# Mutations in a minibinder against a viral glycosyltransferase 2-like protein

## The sequences and the site

The target was a glycosyltransferase 2-like domain-containing protein from a viral metagenome, possibly a single domain of it: MITIITPSYRQHNIPRLFDSINFDKIDKWIIVYDTTKNRTYQKQYADHPKILEIECSDSGIAGNAQRNYGMSLVDDGFIYFLDDDNIIHPAFWEIIDGLDLNYFYTFDQSRDKNGRVLYGDKIAVYHIDTAMFIVHKKHIKNIVWQNDIYAADGIFICDISKNNTECHRYINQICCYYNYID

The starting design was a helical minibinder of 72 residues: MTLAEIDRELRRLQRRVLRALGRDPDEVDTMPLGAKDFEELADDPDVPEEVRALARAFLRAVDEANEQVEAR

In silico complex, binder last:
């Protein structure tokens, strides 16, 4: 089971995220619209059997509260966090069939068009980005994104790593983009 | 300093580096530089010393943040 969670305040990008998702390989895509600051949204996929569109107005920055709300709705399986300024890298679909539920995974990120790579071999704040990990719900347990911290992605995966020793597997392959849209 | 205070300081240092490079400091909100970007800046002899010093300050604050995360 694989669930993708997308916090969104840039709803106009959502069709591009949709085009990058292989729905045959996932169970659900949860889009959590950020309705703080009186933001509104319109559901675009109400009839799609694998898409859930919800909202969250909890206080926070960088979509962290929305990630937590979406994550609270997942009972089992792997969770991948996809921001609404990004798309799924094609190589992501090559690795997810081989995931073992006893591990959580990090992988490399394409940073720009000039071939810069951020390697996912070091789990540390400011060394790993939201798009660079996929984590099973069993390893998340009660760990949450810290709503008011920009570096919450690094903290989240560091907390998971600390609580699940010897469960990390690094995939030395580019499987995600950095801010592909905008 | 708390994690939240360190996080704010890290973003302030990024804005200062972006300005010193002639870039829009609001890029911190859309295209933040990571620790490896600051390592490259700190070690590049073609980068002005004031920028390299800011990059080293950023990296020290990253180390402090990681120490606090490991300690909790």
């Amino acid at each position: 089971m694989i669930t993708i969670i997308t916090p969104s305040y840039r709803q106009h990008n959502i069709p591009r995220l949709f085009d990058s998702i292989n729905f045959d390989k996932i169970d659900k895509w949860i889009i959590v619209y950020d309705t703080t600051k009186n933001r509104t949204y319109q559901k675009q996929y109400a009839d799609h059997p694998k898409i859930l569109e919800i909202e969250c107005s909890d206080s926070g920055i960088a979509g962290n509260a929305q990630r937590n709300y979406g994550m609270s709705l997942v009972d089992d399986g792997f969770i991948y966090f996809l921001d609404d300024d990004n798309i799924i890298h094609p190589a992501f679909w090559e690795i997810i069939d081989g995931l073992d539920l006893n591990y959580f995974y990090t992988f490399d990120q394409s940073r720009d068009k000039n071939g810069r790579v951020l390697y996912g071999d070091k789990i540390a704040v400011y060394h790993i980005d939201t798009a660079m990990f996929i984590v099973h719900k069993k390893h998340i347990k009660n760990i949450v994104w810290q709503n008011d911290i920009y570096a919450a992605d690094g903290i989240f995966i560091c907390d998971i790593s600390k609580n699940n020793t010897e469960c990390h597997r690094y995939i030395n392959q580019i499987c995600c983009y950095y801010n592909y849209i905008d | 300093m708390t994690l939240a205070e360190i996080d704010r300081e890290l973003r302030r240092l990024q804005r200062r580096v972006l300005r010193a490079l002639g870039r829009d400091p609001d890029e911190v909100d859309t295209m933040p530089l990571g620790a490896k970007d600051f390592e490259e800046l700190a070690d590049d002899p073609d980068v002005p010393e004031e920028v390299r010093a800011l990059a080293r300050a950023f990296l020290r604050a990253v180390d402090e943040a990681n120490e606090q995360v490991e300690a909790r």

The site lay mostly on target loops. The binder's first helix met target Ile149, Tyr150 and Ala151, its third helix met Arg116, Tyr126 and His127, and the stretch before that helix reached Arg111, Tyr178 and Asn179. Its fourth helix and C-terminus ran from target Ala124, Val125 and Tyr126 to a helix bearing Ile155, Cys158, Asp159 and Lys162.

All structures and effects described here were computed, from predicted complexes assessed at their interface, and none was measured. Each step mutated the working design, the best one so far, and was compared with it.

## Step 1: D7E and E40D

D7E with E40D lowered predicted affinity, and the pair was dropped. In the first helix, Asp7 had packed against target Ile149 and Tyr150 and hydrogen-bonded to the backbone of Tyr150 and Ala151. Glu7 kept all this and added a hydrogen bond to target Tyr126. In the third helix, however, the shorter Asp40 lost the salt bridge from Glu40 to target Arg116. Binder Arg11 also left target Tyr150, and binder Phe58 left Tyr126. These losses probably outweighed the new bond.

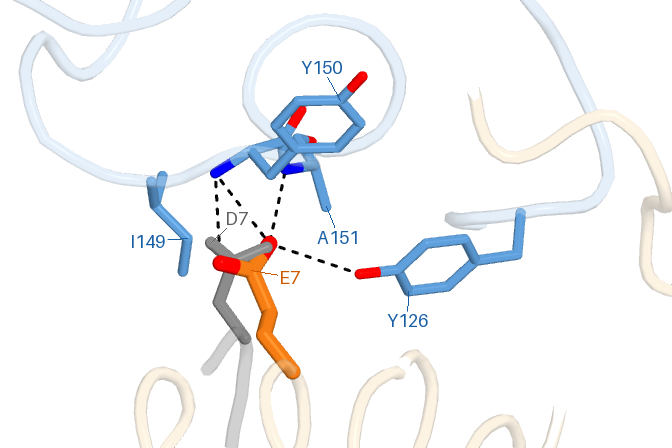
D7E beside target Tyr126, Ile149, Tyr150 and Ala151, with the old side chain gray, the new one orange and target residues blue. Here and below, any dashes link polar atoms that lie close in one sampled model; the text follows the consensus of the predictions, so the two can differ.

## Step 2: D7E and L10W

Combining D7E with L10W made the design far less likely to bind, by the model, and neither was kept. Glu7 again preserved the aspartate's contacts. Trp10, one turn along, packed on target Tyr126 as leucine had and also hydrogen-bonded to it, but binder Arg11 lost target Tyr150. The bulky indole may have disturbed the seating of the helix, although its effect was not separated from that of Glu7.

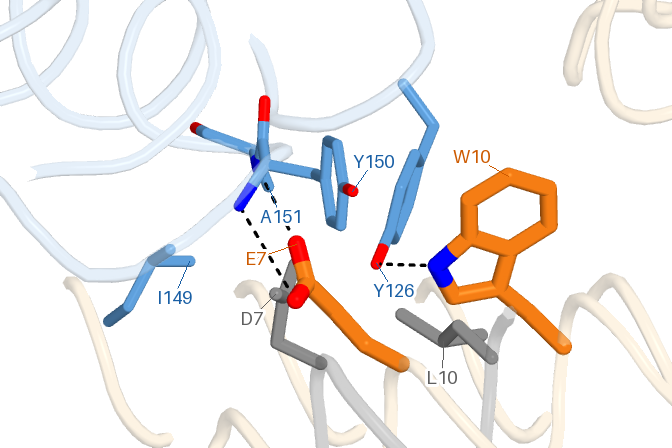
D7E and L10W with target Tyr126, Ile149, Tyr150 and Ala151.

## Step 3: F58R and E70I

Predicted affinity fell sharply with F58R and E70I, both in the fourth helix, and they were discarded. Phe58 had packed against target Tyr126, whereas Arg58 found no stable partner. Ile70 retained the hydrogen bond to target Lys162, which used the binder's backbone.

Elsewhere, binder Asp7 exchanged its bond to target Ala151 for one to Tyr126, Arg11 lost Tyr150, and Pro32 lost its backbone bond to Arg111. Binder Val69 gained packing on target Val125, but binder Arg23 approached the like charge of target Arg116. Replacing an aromatic packing residue with a charged one plausibly unsettled the whole interface.

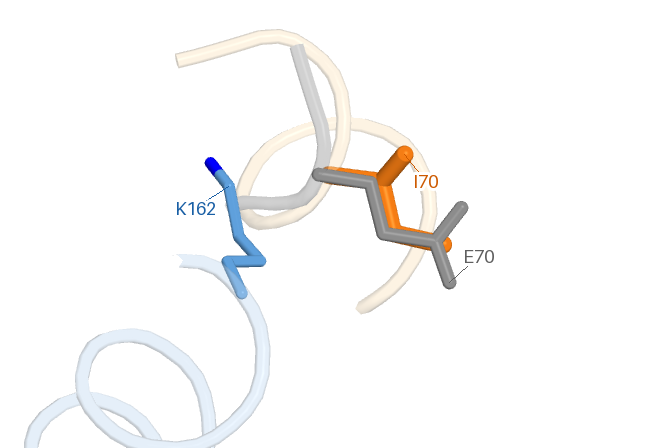
E70I with target Lys162.

## Step 4: L3K and E70V

With L3K and E70V, the design was much less likely to bind, by the model, and was set aside. Leu3, early in the first helix, had only grazed target Ile149 and Ile155, while the backbone of Glu70 had bonded to Lys162. The mutant could not be placed reliably on the target, so no new contacts explained the result. Lysine may suit those isoleucines poorly, and β-branched valine is a weak helix former.

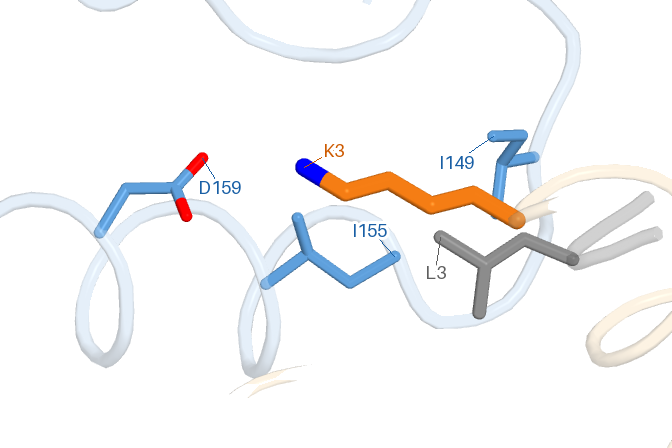
L3K with target Ile149, Ile155 and Asp159.

## Step 5: L33M

L33M raised predicted affinity and entered the working design. In the loop before the third helix, leucine and methionine alike only brushed target Tyr126, and neighbouring binder Pro32 lost its backbone hydrogen bond to target Arg111. The contacts did not account for the gain.

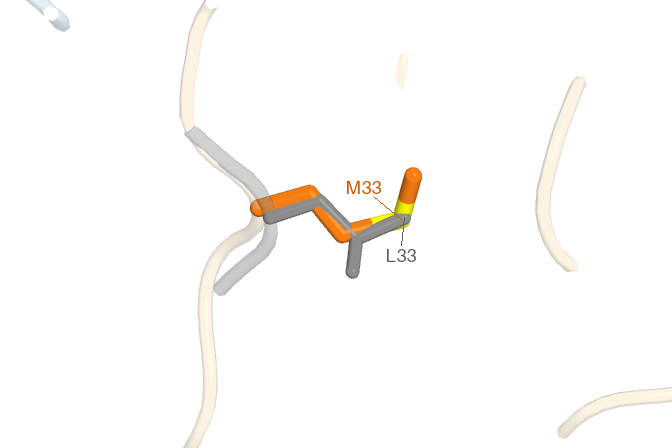
L33M, with no target residue close enough to be drawn.

## Step 6: A4S and M33Q

A4S and M33Q left predicted affinity about the same and were not adopted. Ser4, in the first helix, was as marginal to target Ile149 as alanine had been. Gln33 packed on target Tyr178, replacing methionine's faint contact with Tyr126. This loop position thus appeared to tolerate a flexible polar side chain as well as a nonpolar one.

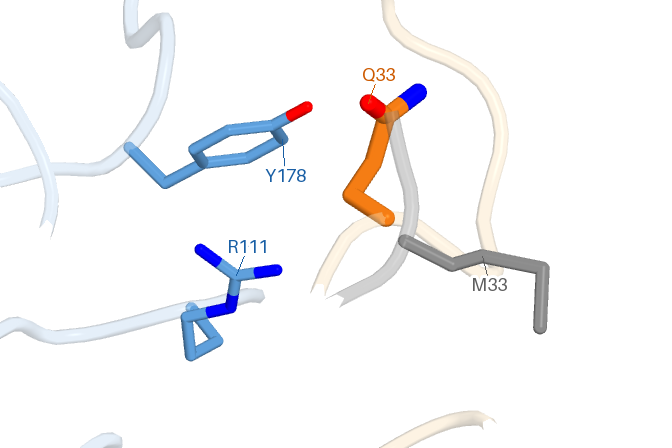
M33Q with target Arg111 and Tyr178.

## Step 7: E39Y and V69W

The pair E39Y and V69W brought a large drop in predicted affinity and was rejected. Glu39, in the third helix, had scarcely reached target His127, while Val69, in the fourth, had packed on Cys158. No dependable complex was predicted for the mutant. Tryptophan may have been too large for the space valine occupied against the target helix, but the tyrosine could also have contributed.

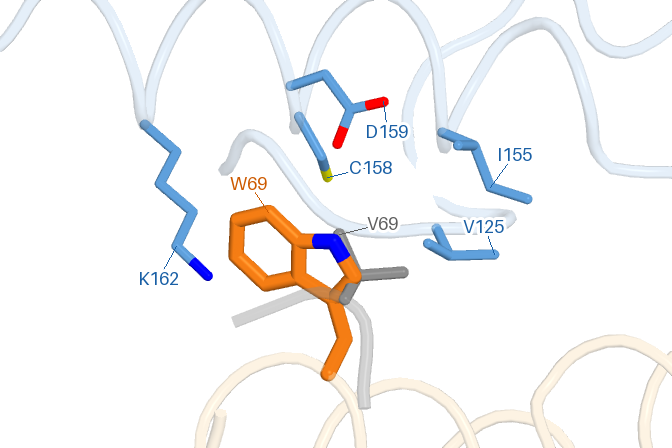
V69W with target Val125, Ile155, Cys158, Asp159 and Lys162.

## Step 8: E40Q

E40Q alone made the design less likely to bind, by the model, so Glu40 stayed. Glutamine has nearly the same shape as glutamate but no charge, and it made no lasting contact in place of the salt bridge to target Arg116. Since Asp40 had also lost that bridge, the position seemed to need both negative charge and sufficient reach.

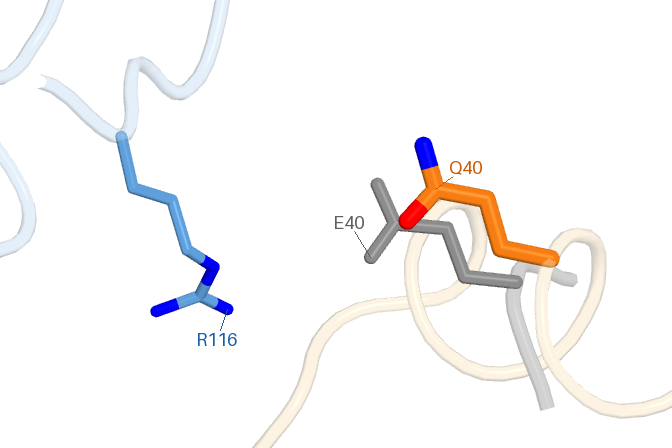
E40Q with target Arg116.

## Step 9: A35S and N66M

Predicted affinity was lower with A35S and N66M, which were not retained. Ser35, at the start of the third helix, kept the backbone-to-backbone hydrogen bond with target Tyr126 but lost alanine's packing on Tyr126 and His127. In the fourth helix, Met66 still packed on target Ala124 and Val125 but could not replace asparagine's hydrogen bond to the Val125 backbone. It also reached target Cys158, which binder Val69 no longer contacted. Either the lost packing or the lost bond could have been responsible.

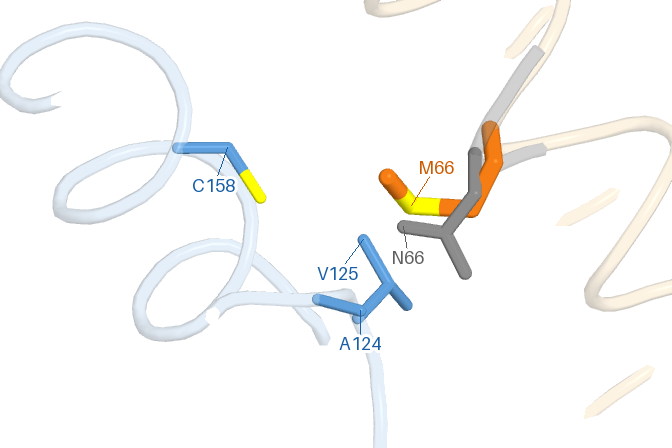
N66M with target Ala124, Val125 and Cys158.

## Step 10: R11M and M31D

After R11M and M31D, the design was about as likely to bind as before, by the model, and the working design stood. Met11 packed on target Tyr150 as arginine had, suggesting that this contact relied on chain length more than charge. In the loop, Met31 had lain at the fringe of target Tyr178 and Asn179, whereas Asp31 hydrogen-bonded to both and packed on Tyr178. Binder Gln14 also gained a bond to target Tyr126. The added bonds brought no net benefit, perhaps because polar groups give up bonds to water to form them.

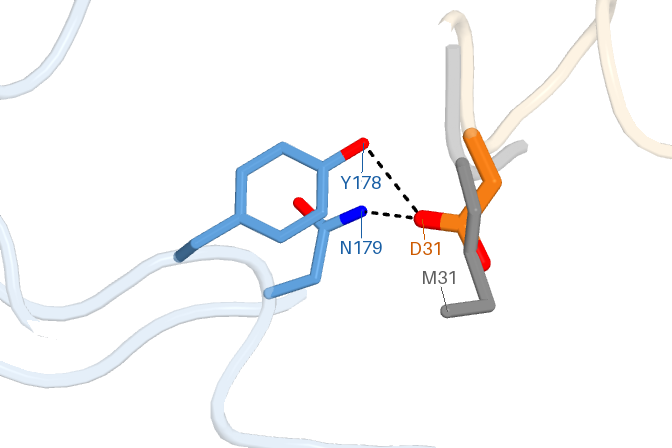
M31D with target Tyr178 and Asn179.

## Step 11: A65M and E70Q

A65M and E70Q together gave higher predicted affinity, and both were carried forward. Ala65, in the fourth helix, had made no consistent contact, but the longer Met65 packed on target Val125 and Ala151. Gln70 lost the backbone bond to target Lys162 and only skimmed that residue and Cys158. Filling a nonpolar gap was the likelier source of the gain, although neither mutation was tested alone.

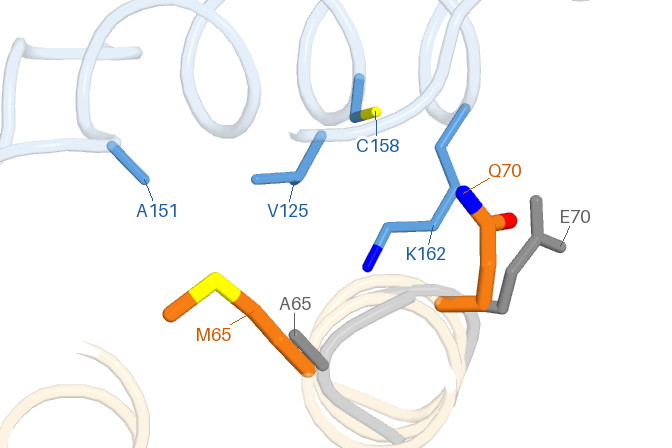
A65M and E70Q with target Val125, Ala151, Cys158 and Lys162.

## Step 12: L10F

The single mutation L10F left the design far less likely to bind, by the model, and leucine was retained. Phe10 kept the packing on target Tyr126 and extended to Ala151, while binder Met65 lost its own contact with Ala151. Together with the tryptophan variant, this suggested that an aromatic ring at position 10 crowds a space that leucine already fills well.

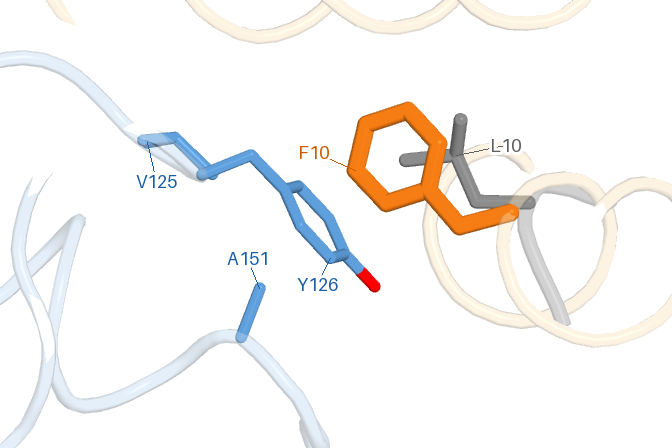
L10F with target Val125, Tyr126 and Ala151.

## Step 13: N66Q and Q70E

N66Q with Q70E made little difference to predicted affinity and was not taken up. Gln66 reproduced asparagine's packing on target Ala124 and Val125 and, unlike methionine, its hydrogen bond to the Val125 backbone. An amide of either length therefore seemed to serve. The restored Glu70 made only slight contact with target Lys162, consistent with Met65 having supplied the earlier gain.

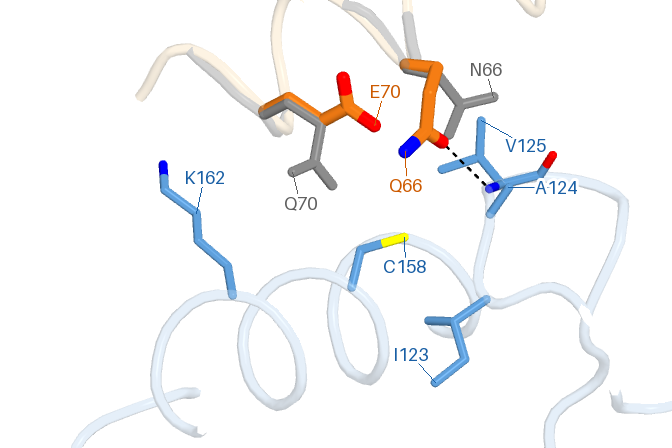
N66Q and Q70E with target Ile123, Ala124, Val125, Cys158 and Lys162.

## Step 14: D7Y

Predicted affinity was far lower with D7Y, and Asp7 remained. Tyr7 still packed on target Ile149 and Tyr150 but lost the hydrogen bonds to the backbone of Tyr150 and Ala151. Binder Arg11, Glu40 and Met65 also lost their respective contacts with target Tyr150, Arg116 and Ala151, while Gln70 gained a backbone bond to Lys162. A carboxylate is well suited to accepting bonds from backbone NH groups, and the compact aspartate probably anchored the helix in a way the ring could not.

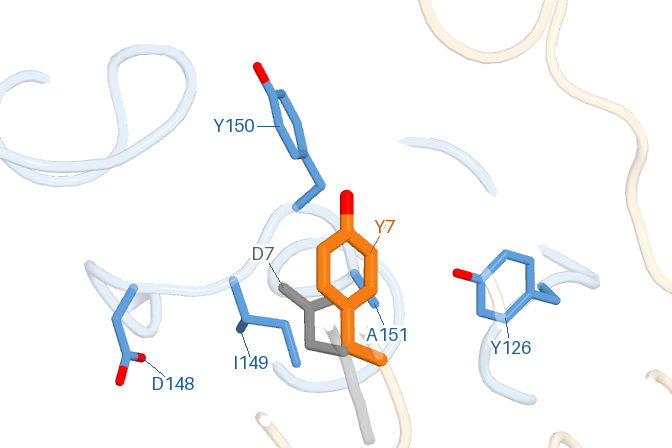
D7Y with target Tyr126, Asp148, Ile149, Tyr150 and Ala151.

## Step 15: G34T and K36P

By the model, G34T and K36P made the design more likely to bind, and both joined the working design. Gly34, in the loop, had been only loosely near target Arg111 and Tyr126, and Lys36 had had no regular partner. Thr34 now packed on target Leu118, and Pro36 on Leu118 and His127. Besides covering this nonpolar surface, the pair may have stiffened the entry to the third helix, since proline fits well in a helix's first turn. Their separate contributions were unknown.

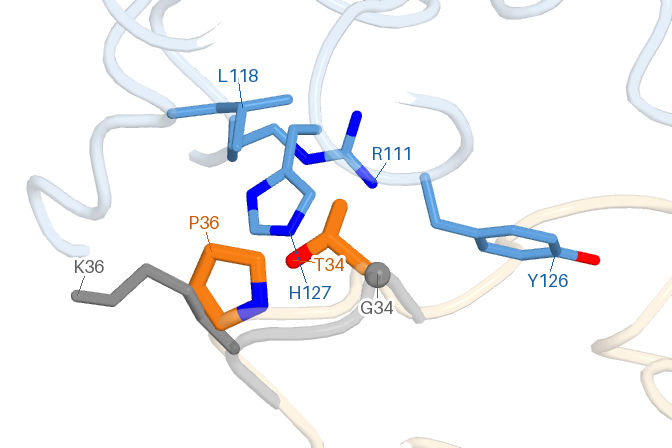
G34T and K36P with target Arg111, Leu118, Tyr126 and His127.

## Step 16: A4T and R16A

Predicted affinity was essentially unchanged by A4T and R16A, and neither was kept. Thr4, like alanine and serine, lay just at the edge of target Ile149, and neither Arg16 nor Ala16 engaged the target. Both first-helix positions appeared peripheral to the interface.

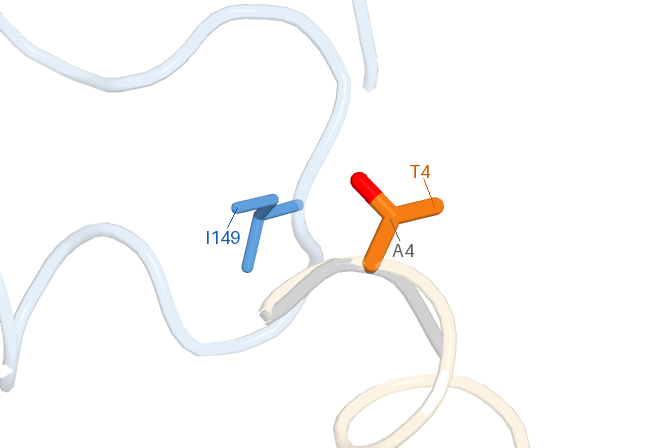
A4T with target Ile149.

## The final design

The best design overall came from step 15 and carried L33M, G34T, K36P, A65M and E70Q: MTLAEIDRELRRLQRRVLRALGRDPDEVDTMPMTAPDFEELADDPDVPEEVRALARAFLRAVDEMNEQVQAR

Its predicted affinity was far higher than that of the starting design, and its interface was modelled with confidence.

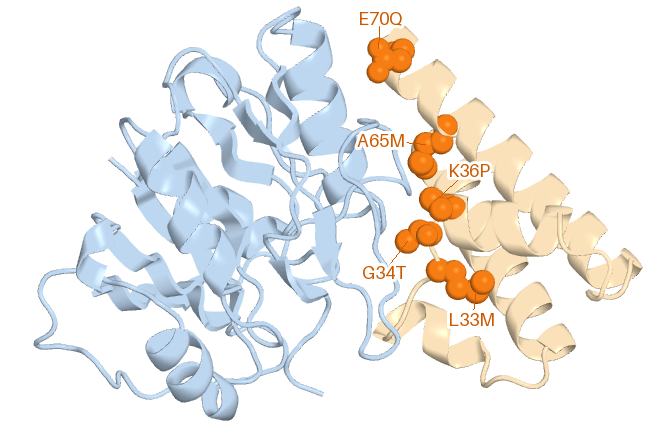
The final complex, with the target pale blue, the binder pale orange and side chains that differ from the start shown as orange spheres.

## What this target wants from a binder

The predictions favored a nonpolar cluster around target Tyr126, formed by binder Leu10, Ala35, Phe58 and Val62. The designs with the highest predicted affinity extended this packing, with Met65 against target Val125 and Ala151, and with Thr34 and Pro36 against Leu118. A long side chain at binder position 11, arginine or methionine, covered target Tyr150, and compact Val69 rested against the target helix.

The favored polar residues were aspartate at binder position 7 for the backbone of target Tyr150 and Ala151, an amide at 66 for the backbone of Val125, and glutamate at 40 for Arg116. Binder Asp37 also paired with target Arg116, and Arg72 with Asp159, although neither was varied. Binder positions 4 and 16 appeared permissive.

The predictions argued most clearly against aromatic rings at binder positions 7 and 10 and against removing the charge at 40. On the weaker evidence of paired mutations, they also disfavored lysine at 3, serine at 35, tyrosine at 39, aspartate at 40, arginine at 58, methionine at 66, tryptophan at 69 and β-branched residues at 70. Extra hydrogen bonds did not reliably raise predicted affinity, which responded better to covering unused nonpolar surface while the existing anchors stayed in place.